Designing a nanobody against an Lrp/AsnC ligand binding domain

The target is an Lrp/AsnC ligand binding domain-containing protein from Tateyamaria omphalii.

Target sequence: MTTCVFIQIRCRPGSTYKVAEEIALREIHSELYSTSGDYDLLTKVYIPEGQDVGKYINDELLDIEGIERSLTTMTFKVF

Starting nanobody: QVQLVESGGGLVQAGGSLRLSCAASGSISSISTMGWYRQAPGKQRELVAAIFSDGRTRYADSVKGRFTISRDNAKNTVYLQMNSLKPGDTAVYYCNLNSFYGGYMTKYWGQGTQVTVSS

Predicted complex (target, then binder):
């Protein structure tokens, strides 16, 4: 029914906590972590049934000030 | 462990005012957002107002100019001043705390306080 995606988010230097607080206000994520490596945050999101995945993420998440880039990983099967 | 306790709800006539309070017990992260959501019967819960750890505020369009959120960090308490209330503001109001600690964002919710605005 709902599509589960994982989104890695790279933030401008100094903006990670501000971005994290903004994401948390949007009742779209199920989990939100800080991470090491090329990206700063990892969030798990269930896309509502009938929504275009790319449009939903763009409209609900990626307009947050401080996000430089993101990488969405689609899932197909839960084992 | 954090607990949130709301107060200040009730019945008020249209055009009236109410002030909601929410106190958090326990230790919370300095990277934390406090806010208020509301849910009317048959509707999805919606953000009403939030105040970020740096003092920035956010309001739903439907309440801008009428509601004011504020925060007392020494008391870990958030307030919502609701002026010019309308029947459409009738809902259960939930206090929310989003606390970022140990690399993880934890969400806390109060039990809710009823606000009823009569016409």
């Amino acid at each position: 029914m709902t599509t589960c995606v994982f989104i890695q988010i790279r933030c401008r230097p100094g903006s990670t906590y501000k971005v994290a607080e903004e994401i948390a206000l949007r009742e779209i994520h199920s989990e939100l972590y800080s991470t090491s490596g090329d990206y700063d945050l990892l969030t798990k999101v269930y896309i509502p049934e009938g929504q275009d995945v790319g449009k939903y993420i763009n409209d609900e998440l990626l307009d947050i000030e401080g996000i430089e880039r993101s990488l969405t990983t689609m899932t197909f099967k839960v084992f | 462990q954090v607990q949130l306790v709301e107060s200040g709800g009730g019945l008020v006539q249209a055009g009236g005012s109410l002030r909601l309070s929410c106190a958090a017990s326990g230790s919370i992260s300095s990277i934390s957002t406090m806010g208020w959501y509301r849910q009317a019967p048959g509707k999805q819960r919606e953000l009403v107002a939030a105040i970020f750890s740096d003092g920035r505020t956010r309001y739903a369009d439907s309440v801008k100019g009428r509601f004011t959120i504020s925060r007392d960090n020494a008391k870990n308490t958030v307030y919502l001043q609701m002026n010019s209330l309308k029947p459409g503001d009738t809902a259960v109001y939930y206090c929310n705390l989003n606390s970022f600690y140990g690399g993880y964002m934890t969400k806390y919710w109060g039990q809710g306080t009823q606000v009823t605005v009569s016409s």

Every structure and outcome here is computed, and none is measured in a laboratory. Numbering is sequential along each chain rather than by an antibody scheme.

The starting binder sits against a target helix and a neighboring strand. Its Ile31, Thr33 and Phe52 cover the helix around target Tyr17, Glu21 and Leu25. Binder Arg56 and Arg58 form salt bridges with target Glu22, and framework Arg45 with target Glu27. In CDR3, Gly103 and Met105 pair backbone to backbone with target Ser34 and Leu32.

Each step mutates the best design so far and is compared with it. Mutations carry forward only when they improve on it.

Step 1. What follows from D54Y and R56K in CDR2, with N98I in CDR3?
Prediction: Computed binding goes down. Tyr54 gains contact with target Lys18, Glu21 and Glu22, Lys56 keeps the salt bridge to target Glu22, and Ile98 still touches target Ala24. However, binder Met105 loses its backbone bond to target Leu32, which may outweigh the gains.

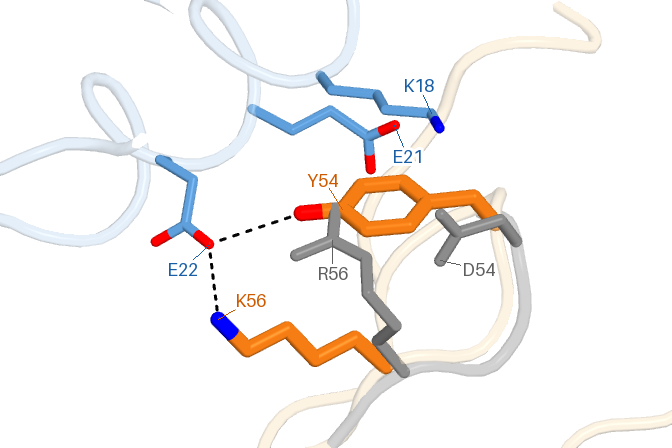
D54Y and R56K near target Lys18, Glu21 and Glu22, with old side chains gray, new ones orange and target residues blue. These views use one predicted model apiece and draw its polar contacts as dashes; the description keeps to bonds found in a majority of the models.

Step 2. How do F52S in CDR2 and Y104I in CDR3 fare?
Prediction: The pair comes out ahead and is kept. Ser52 gives up most of phenylalanine's packing on the target helix, while Ile104 retains contact with target Tyr33. Binder Ser32 gains a backbone hydrogen bond to target Glu21, and binder Thr33 now rests on target Glu21 and Ala24. The smaller serine may let CDR1 settle closer, although Arg45 loses its salt bridge.

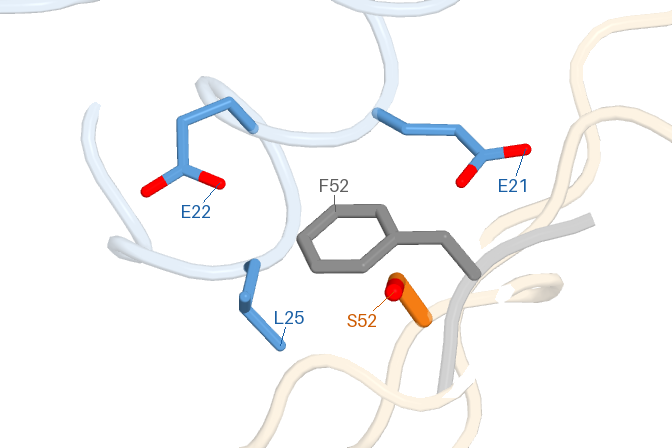
F52S beside target Glu21, Glu22 and Leu25.

Step 3. What about S32D, S52Q and I104L, one in each CDR?
Prediction: Predicted affinity falls sharply, and no reliable pose emerges. Asp32 would bring a negative charge near target Glu21, and Gln52 would add bulk beside the helix, but these explanations remain guesses.

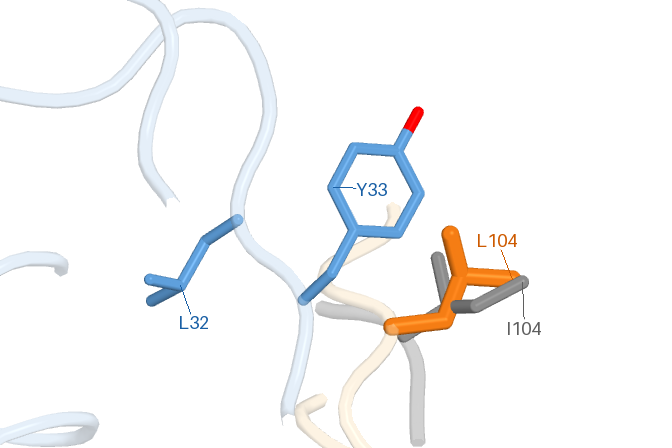
I104L laid onto the earlier design's pose, near target Leu32 and Tyr33.

Step 4. How does the binder respond to S32T, S52R and K107Q, again across the three CDRs?
Prediction: It is far inferior by the score and cannot be placed with confidence. Lys107 had packed against target His29 and bonded to its backbone. Disturbing that contact or crowding the helix with Arg52 could be responsible.

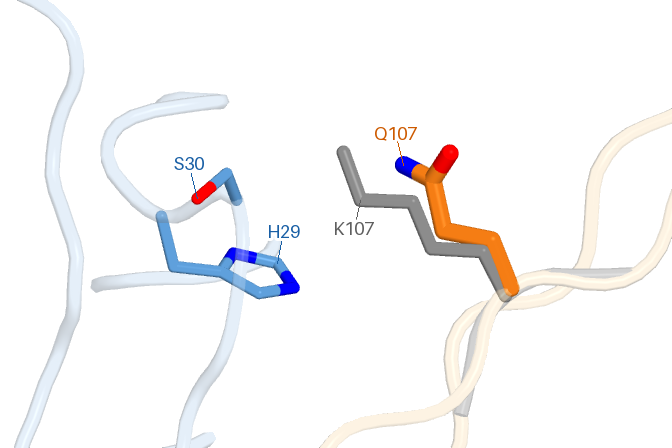
K107Q laid onto the earlier design's pose, near target His29 and Ser30.

Step 5. What do R56S and R58K do in CDR2?
Prediction: Predicted binding is greatly reduced. Arg56 had formed salt bridges with target Glu21 and Glu22, whereas the short, neutral serine only grazes target Leu25. Lys58 preserves arginine's bond to the backbone of target Arg26, making position 56 the likelier cause.

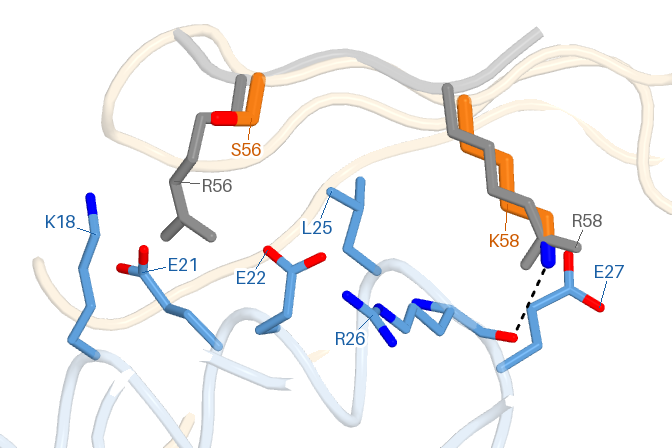
R58K and R56S near target Glu21, Glu22, Leu25 and Arg26.

Step 6. How does R58K fare alongside F100W and T106V in CDR3?
Prediction: Predicted affinity rises, and all three are kept. Trp100 retains phenylalanine's contacts with target Tyr17, Ala20, Tyr33 and Ser34 and also reaches Leu32. Its larger ring plausibly fills the space between helix and strand better. Lys58 makes only light contact and Val106 none that lasts, though no mutation's share is isolated.

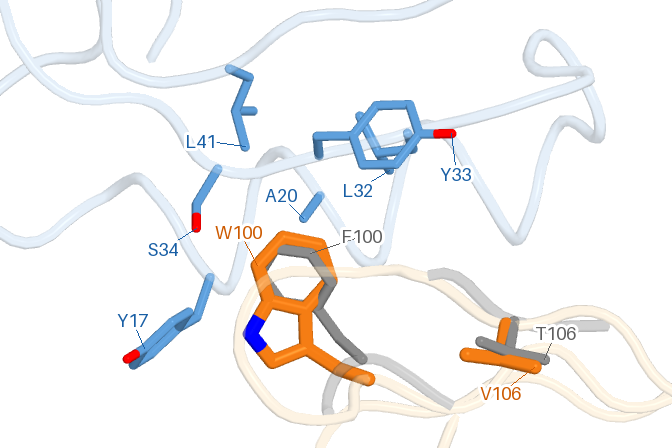
F100W and T106V, with target Tyr17, Ala20, Leu32, Tyr33 and Ser34.

Step 7. What happens with I51V in CDR2 and N98F in CDR3?
Prediction: Computed binding goes down steeply, with no dependable pose. Ile51 had only brushed the target, but Asn98 had come to hydrogen-bond with target Glu27 and His29. A bulky phenyl ring cannot supply those bonds, which may explain the drop.

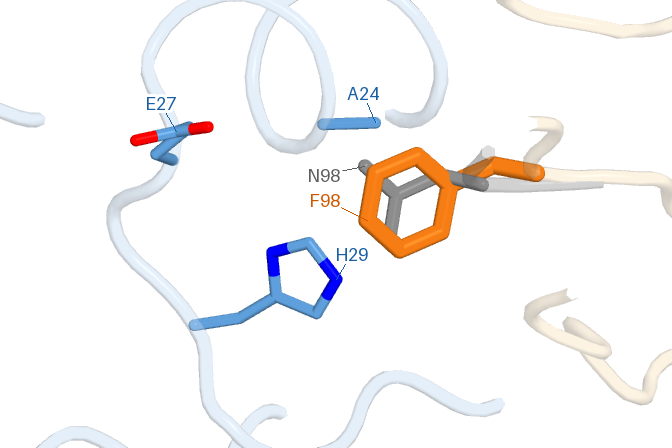
N98F near target Ala24, Glu27 and His29.

Step 8. Where do T33I in CDR1 and K107Y in CDR3 leave the design?
Prediction: It comes out far behind. Ile33 adds target Glu21 to threonine's contacts with Ala24 and Leu25. Tyr107 bonds to target His29 but forfeits lysine's salt bridge to Glu27, and binder Asn96 also loses its bond to that glutamate. The extra packing may be a poor trade for those polar contacts.

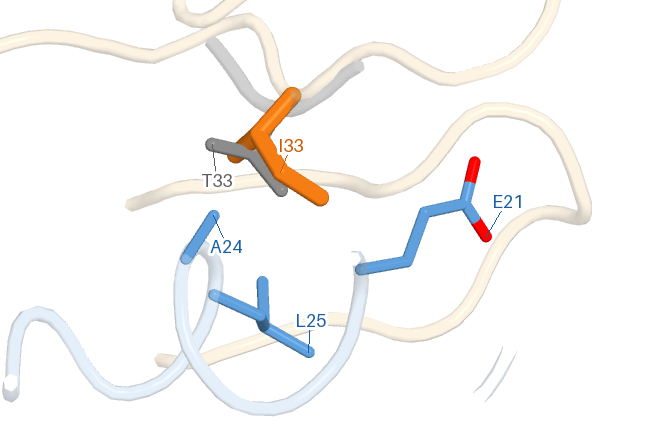
T33I beside target Glu21, Ala24 and Leu25.

Step 9. What comes of I31L in CDR1, with N98R and I104L in CDR3?
Prediction: Predicted binding is much reduced, and the binder shifts position. Leu31 loses isoleucine's contacts with target Tyr17 and Glu21, Leu104 leaves target Tyr33, and Arg98 lands on target Leu62 and Asp63. Arginine may be too long for asparagine's place.

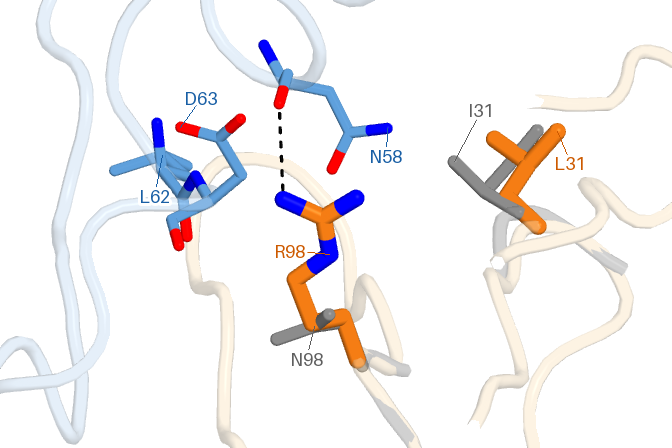
N98R and I31L, with the old binder laid onto the new pose, and target Asn58, Leu62 and Asp63.

Step 10. How do S30N in CDR1 and R56F in CDR2 compare?
Prediction: The variant is much inferior by the score. Position 30 had little contact to lose. Phe56 abandons the salt bridges to target Glu21 and Glu22 and merely skims Leu25, suggesting that bulk cannot replace charge here.

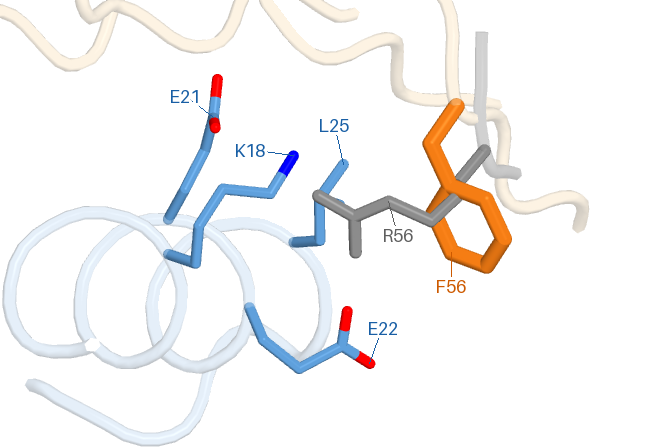
R56F near target Lys18, Glu21, Glu22 and Leu25.

Step 11. What is the effect of N96R, Y101E and G102R, all in CDR3?
Prediction: Computed binding goes up, and the mutations carry forward. Arg96 turns asparagine's hydrogen bond with target Glu27 into a salt bridge with packing. Binder Lys107 releases that glutamate and bonds to the backbone of target His29 and Ser30. Positions 101 and 102 make no steady contact before or after, so Arg96 is the likeliest contributor.

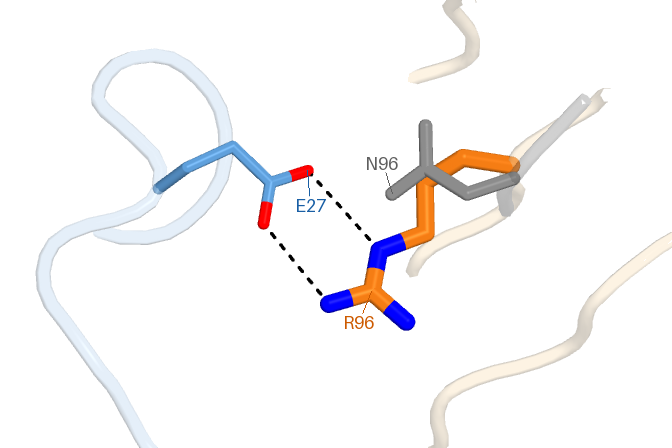
N96R beside target Glu27.

Step 12. What about S32R in CDR1 with N98L in CDR3?
Prediction: Predicted affinity falls a long way. Arg32 touches target Glu21 but loses serine's backbone bond to it, and binder Ile31 comes off the helix. Leu98 still meets target Ala24 but, being nonpolar, cannot keep the hydrogen bonds to Glu27 and His29.

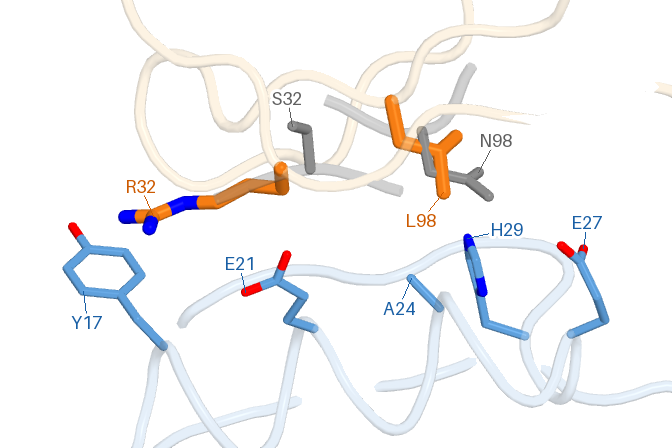
N98L and S32R near target Glu21, Ala24, Glu27 and His29.

Step 13. How do T33M, K58W and I104Y, one per CDR, perform?
Prediction: They come out well behind. Met33 extends threonine's contacts to target Glu27, and Tyr104 stays on target Tyr33. Trp58 loses the backbone bond to target Arg26 that lysine was making. That loss may matter, but the contacts do not fully explain so large a drop.

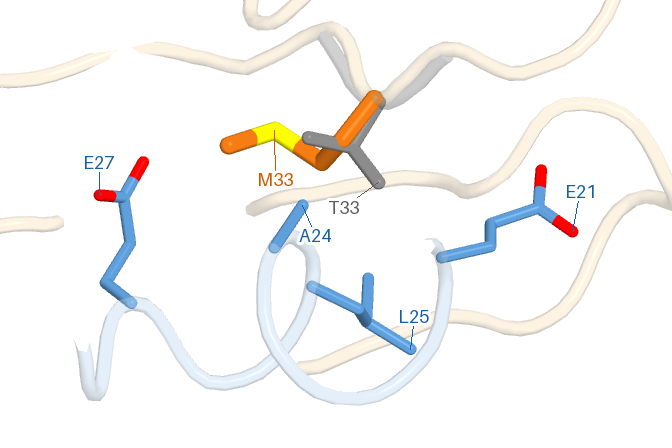
T33M near target Ala24, Leu25 and Glu27.

Step 14. What results from S32D in CDR1, T57S in CDR2 and N98V in CDR3?
Prediction: Computed binding drops heavily, leaving no trustworthy pose. Thr57 had hardly touched the target. Likelier causes are Asp32's charge near target Glu21 and Val98's inability to make asparagine's side-chain hydrogen bonds.

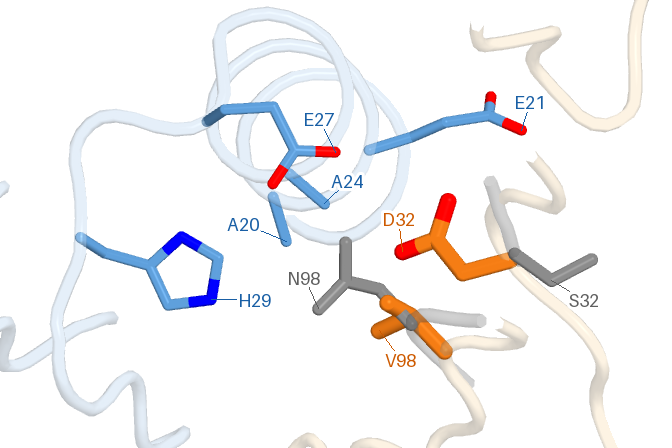
N98V and S32D near target Glu21, Ala24, Glu27 and His29.

Step 15. What do R56H and T57I in CDR2, with G103S in CDR3, bring?
Prediction: Predicted binding is reduced. Ile57 stays peripheral, and Ser103 keeps glycine's backbone pairing with target Ser34. His56, shorter than arginine and mostly neutral, loses the salt bridges to target Glu21 and Glu22, the probable cost.

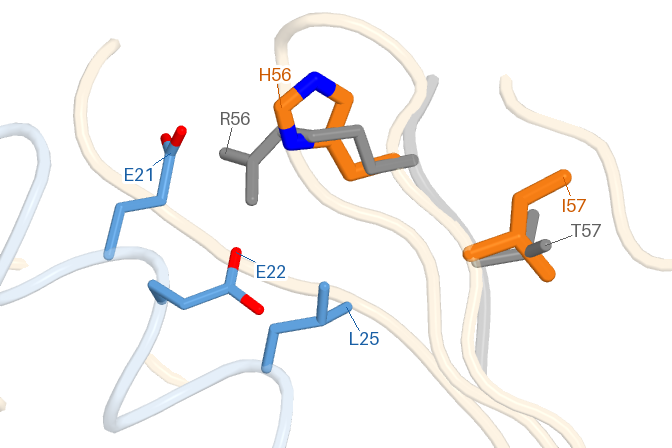
R56H and T57I near target Glu21, Glu22 and Leu25.

Step 16. How does T33R in CDR1 fare with I104L and M105V in CDR3?
Prediction: Predicted affinity plunges, and no convincing pose is found. Met105 had spanned target Ala20, Ala24, His29 and Leu32, probably too far for valine. Arg33 may also crowd threonine's spot against target Ala24 and Leu25.

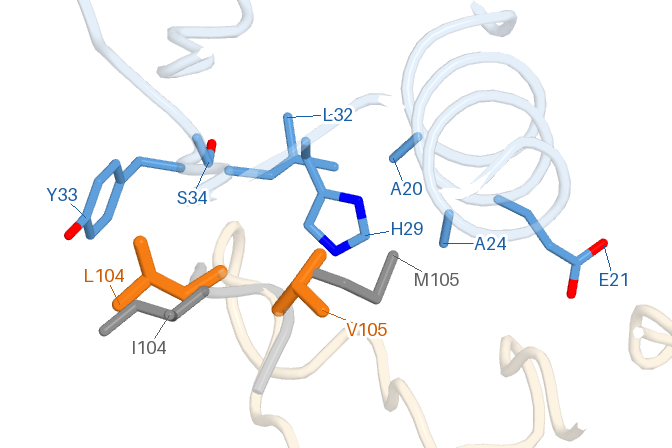
M105V and I104L laid onto the earlier design's pose, near target Ala20, Ala24, Leu32 and Tyr33.

Step 17. What follows from S30G in CDR1, S52T in CDR2 and W100E in CDR3?
Prediction: The variant falls far behind. Gly30 gives up only a faint contact, and Thr52 touches target Glu21 and Leu25 as serine now does. Glu100 loses all of tryptophan's packing, suggesting that a carboxylate does not suit this largely nonpolar patch.

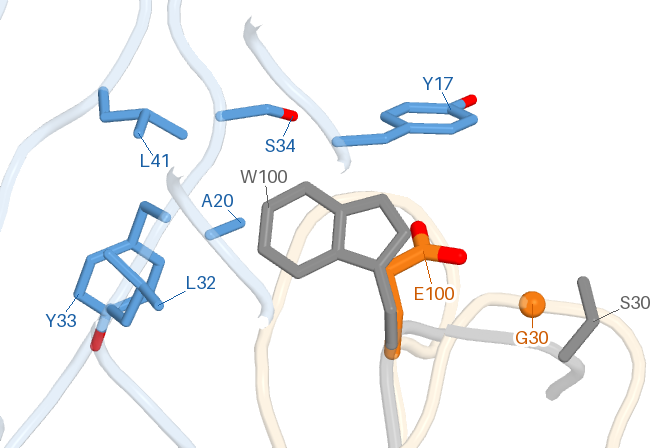
W100E and S30G, with target Tyr17, Ala20, Leu32, Tyr33 and Ser34.

The best design overall comes from step 11 and carries F52S, R58K, N96R, W100 in place of Phe100, Y101E, G102R, Y104I and T106V. Its predicted binding is far better than the starting design's, and its interface is modelled with confidence.

Final nanobody: QVQLVESGGGLVQAGGSLRLSCAASGSISSISTMGWYRQAPGKQRELVAAISSDGRTKYADSVKGRFTISRDNAKNTVYLQMNSLKPGDTAVYYCRLNSWERGIMVKYWGQGTQVTVSS

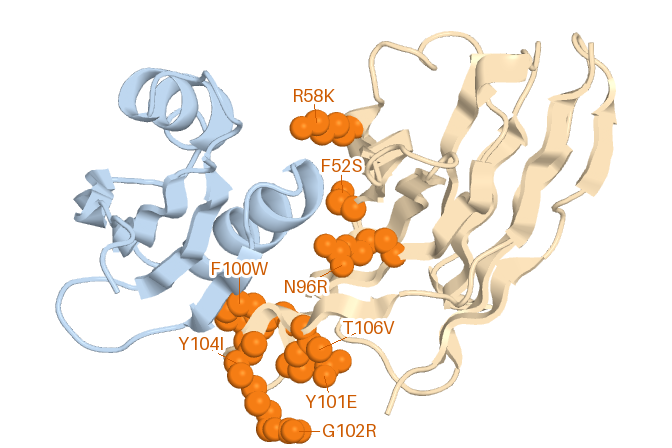
The final complex, with the target pale blue, the binder pale orange and side chains that differ from the start as orange spheres.

Because mutations came in groups, the preferences at single positions are inferences. The predictions favor nonpolar packing between the target's helix and strand, from a large aromatic at binder position 100 and a long methionine at 105, supported by CDR3 backbone pairing with target Leu32 and Ser34. They favor binder Arg56 facing target Glu21 and Glu22, binder Arg96 facing target Glu27, and binder Lys107 by target His29 and Ser30. Compact polar residues suit binder positions 32, 33 and 52 along the helix, as does asparagine at 98. The predictions argue against removing the charge at 56, adding acid at 32 or 100, enlarging 32 or 33, and putting a nonpolar or long side chain at 98.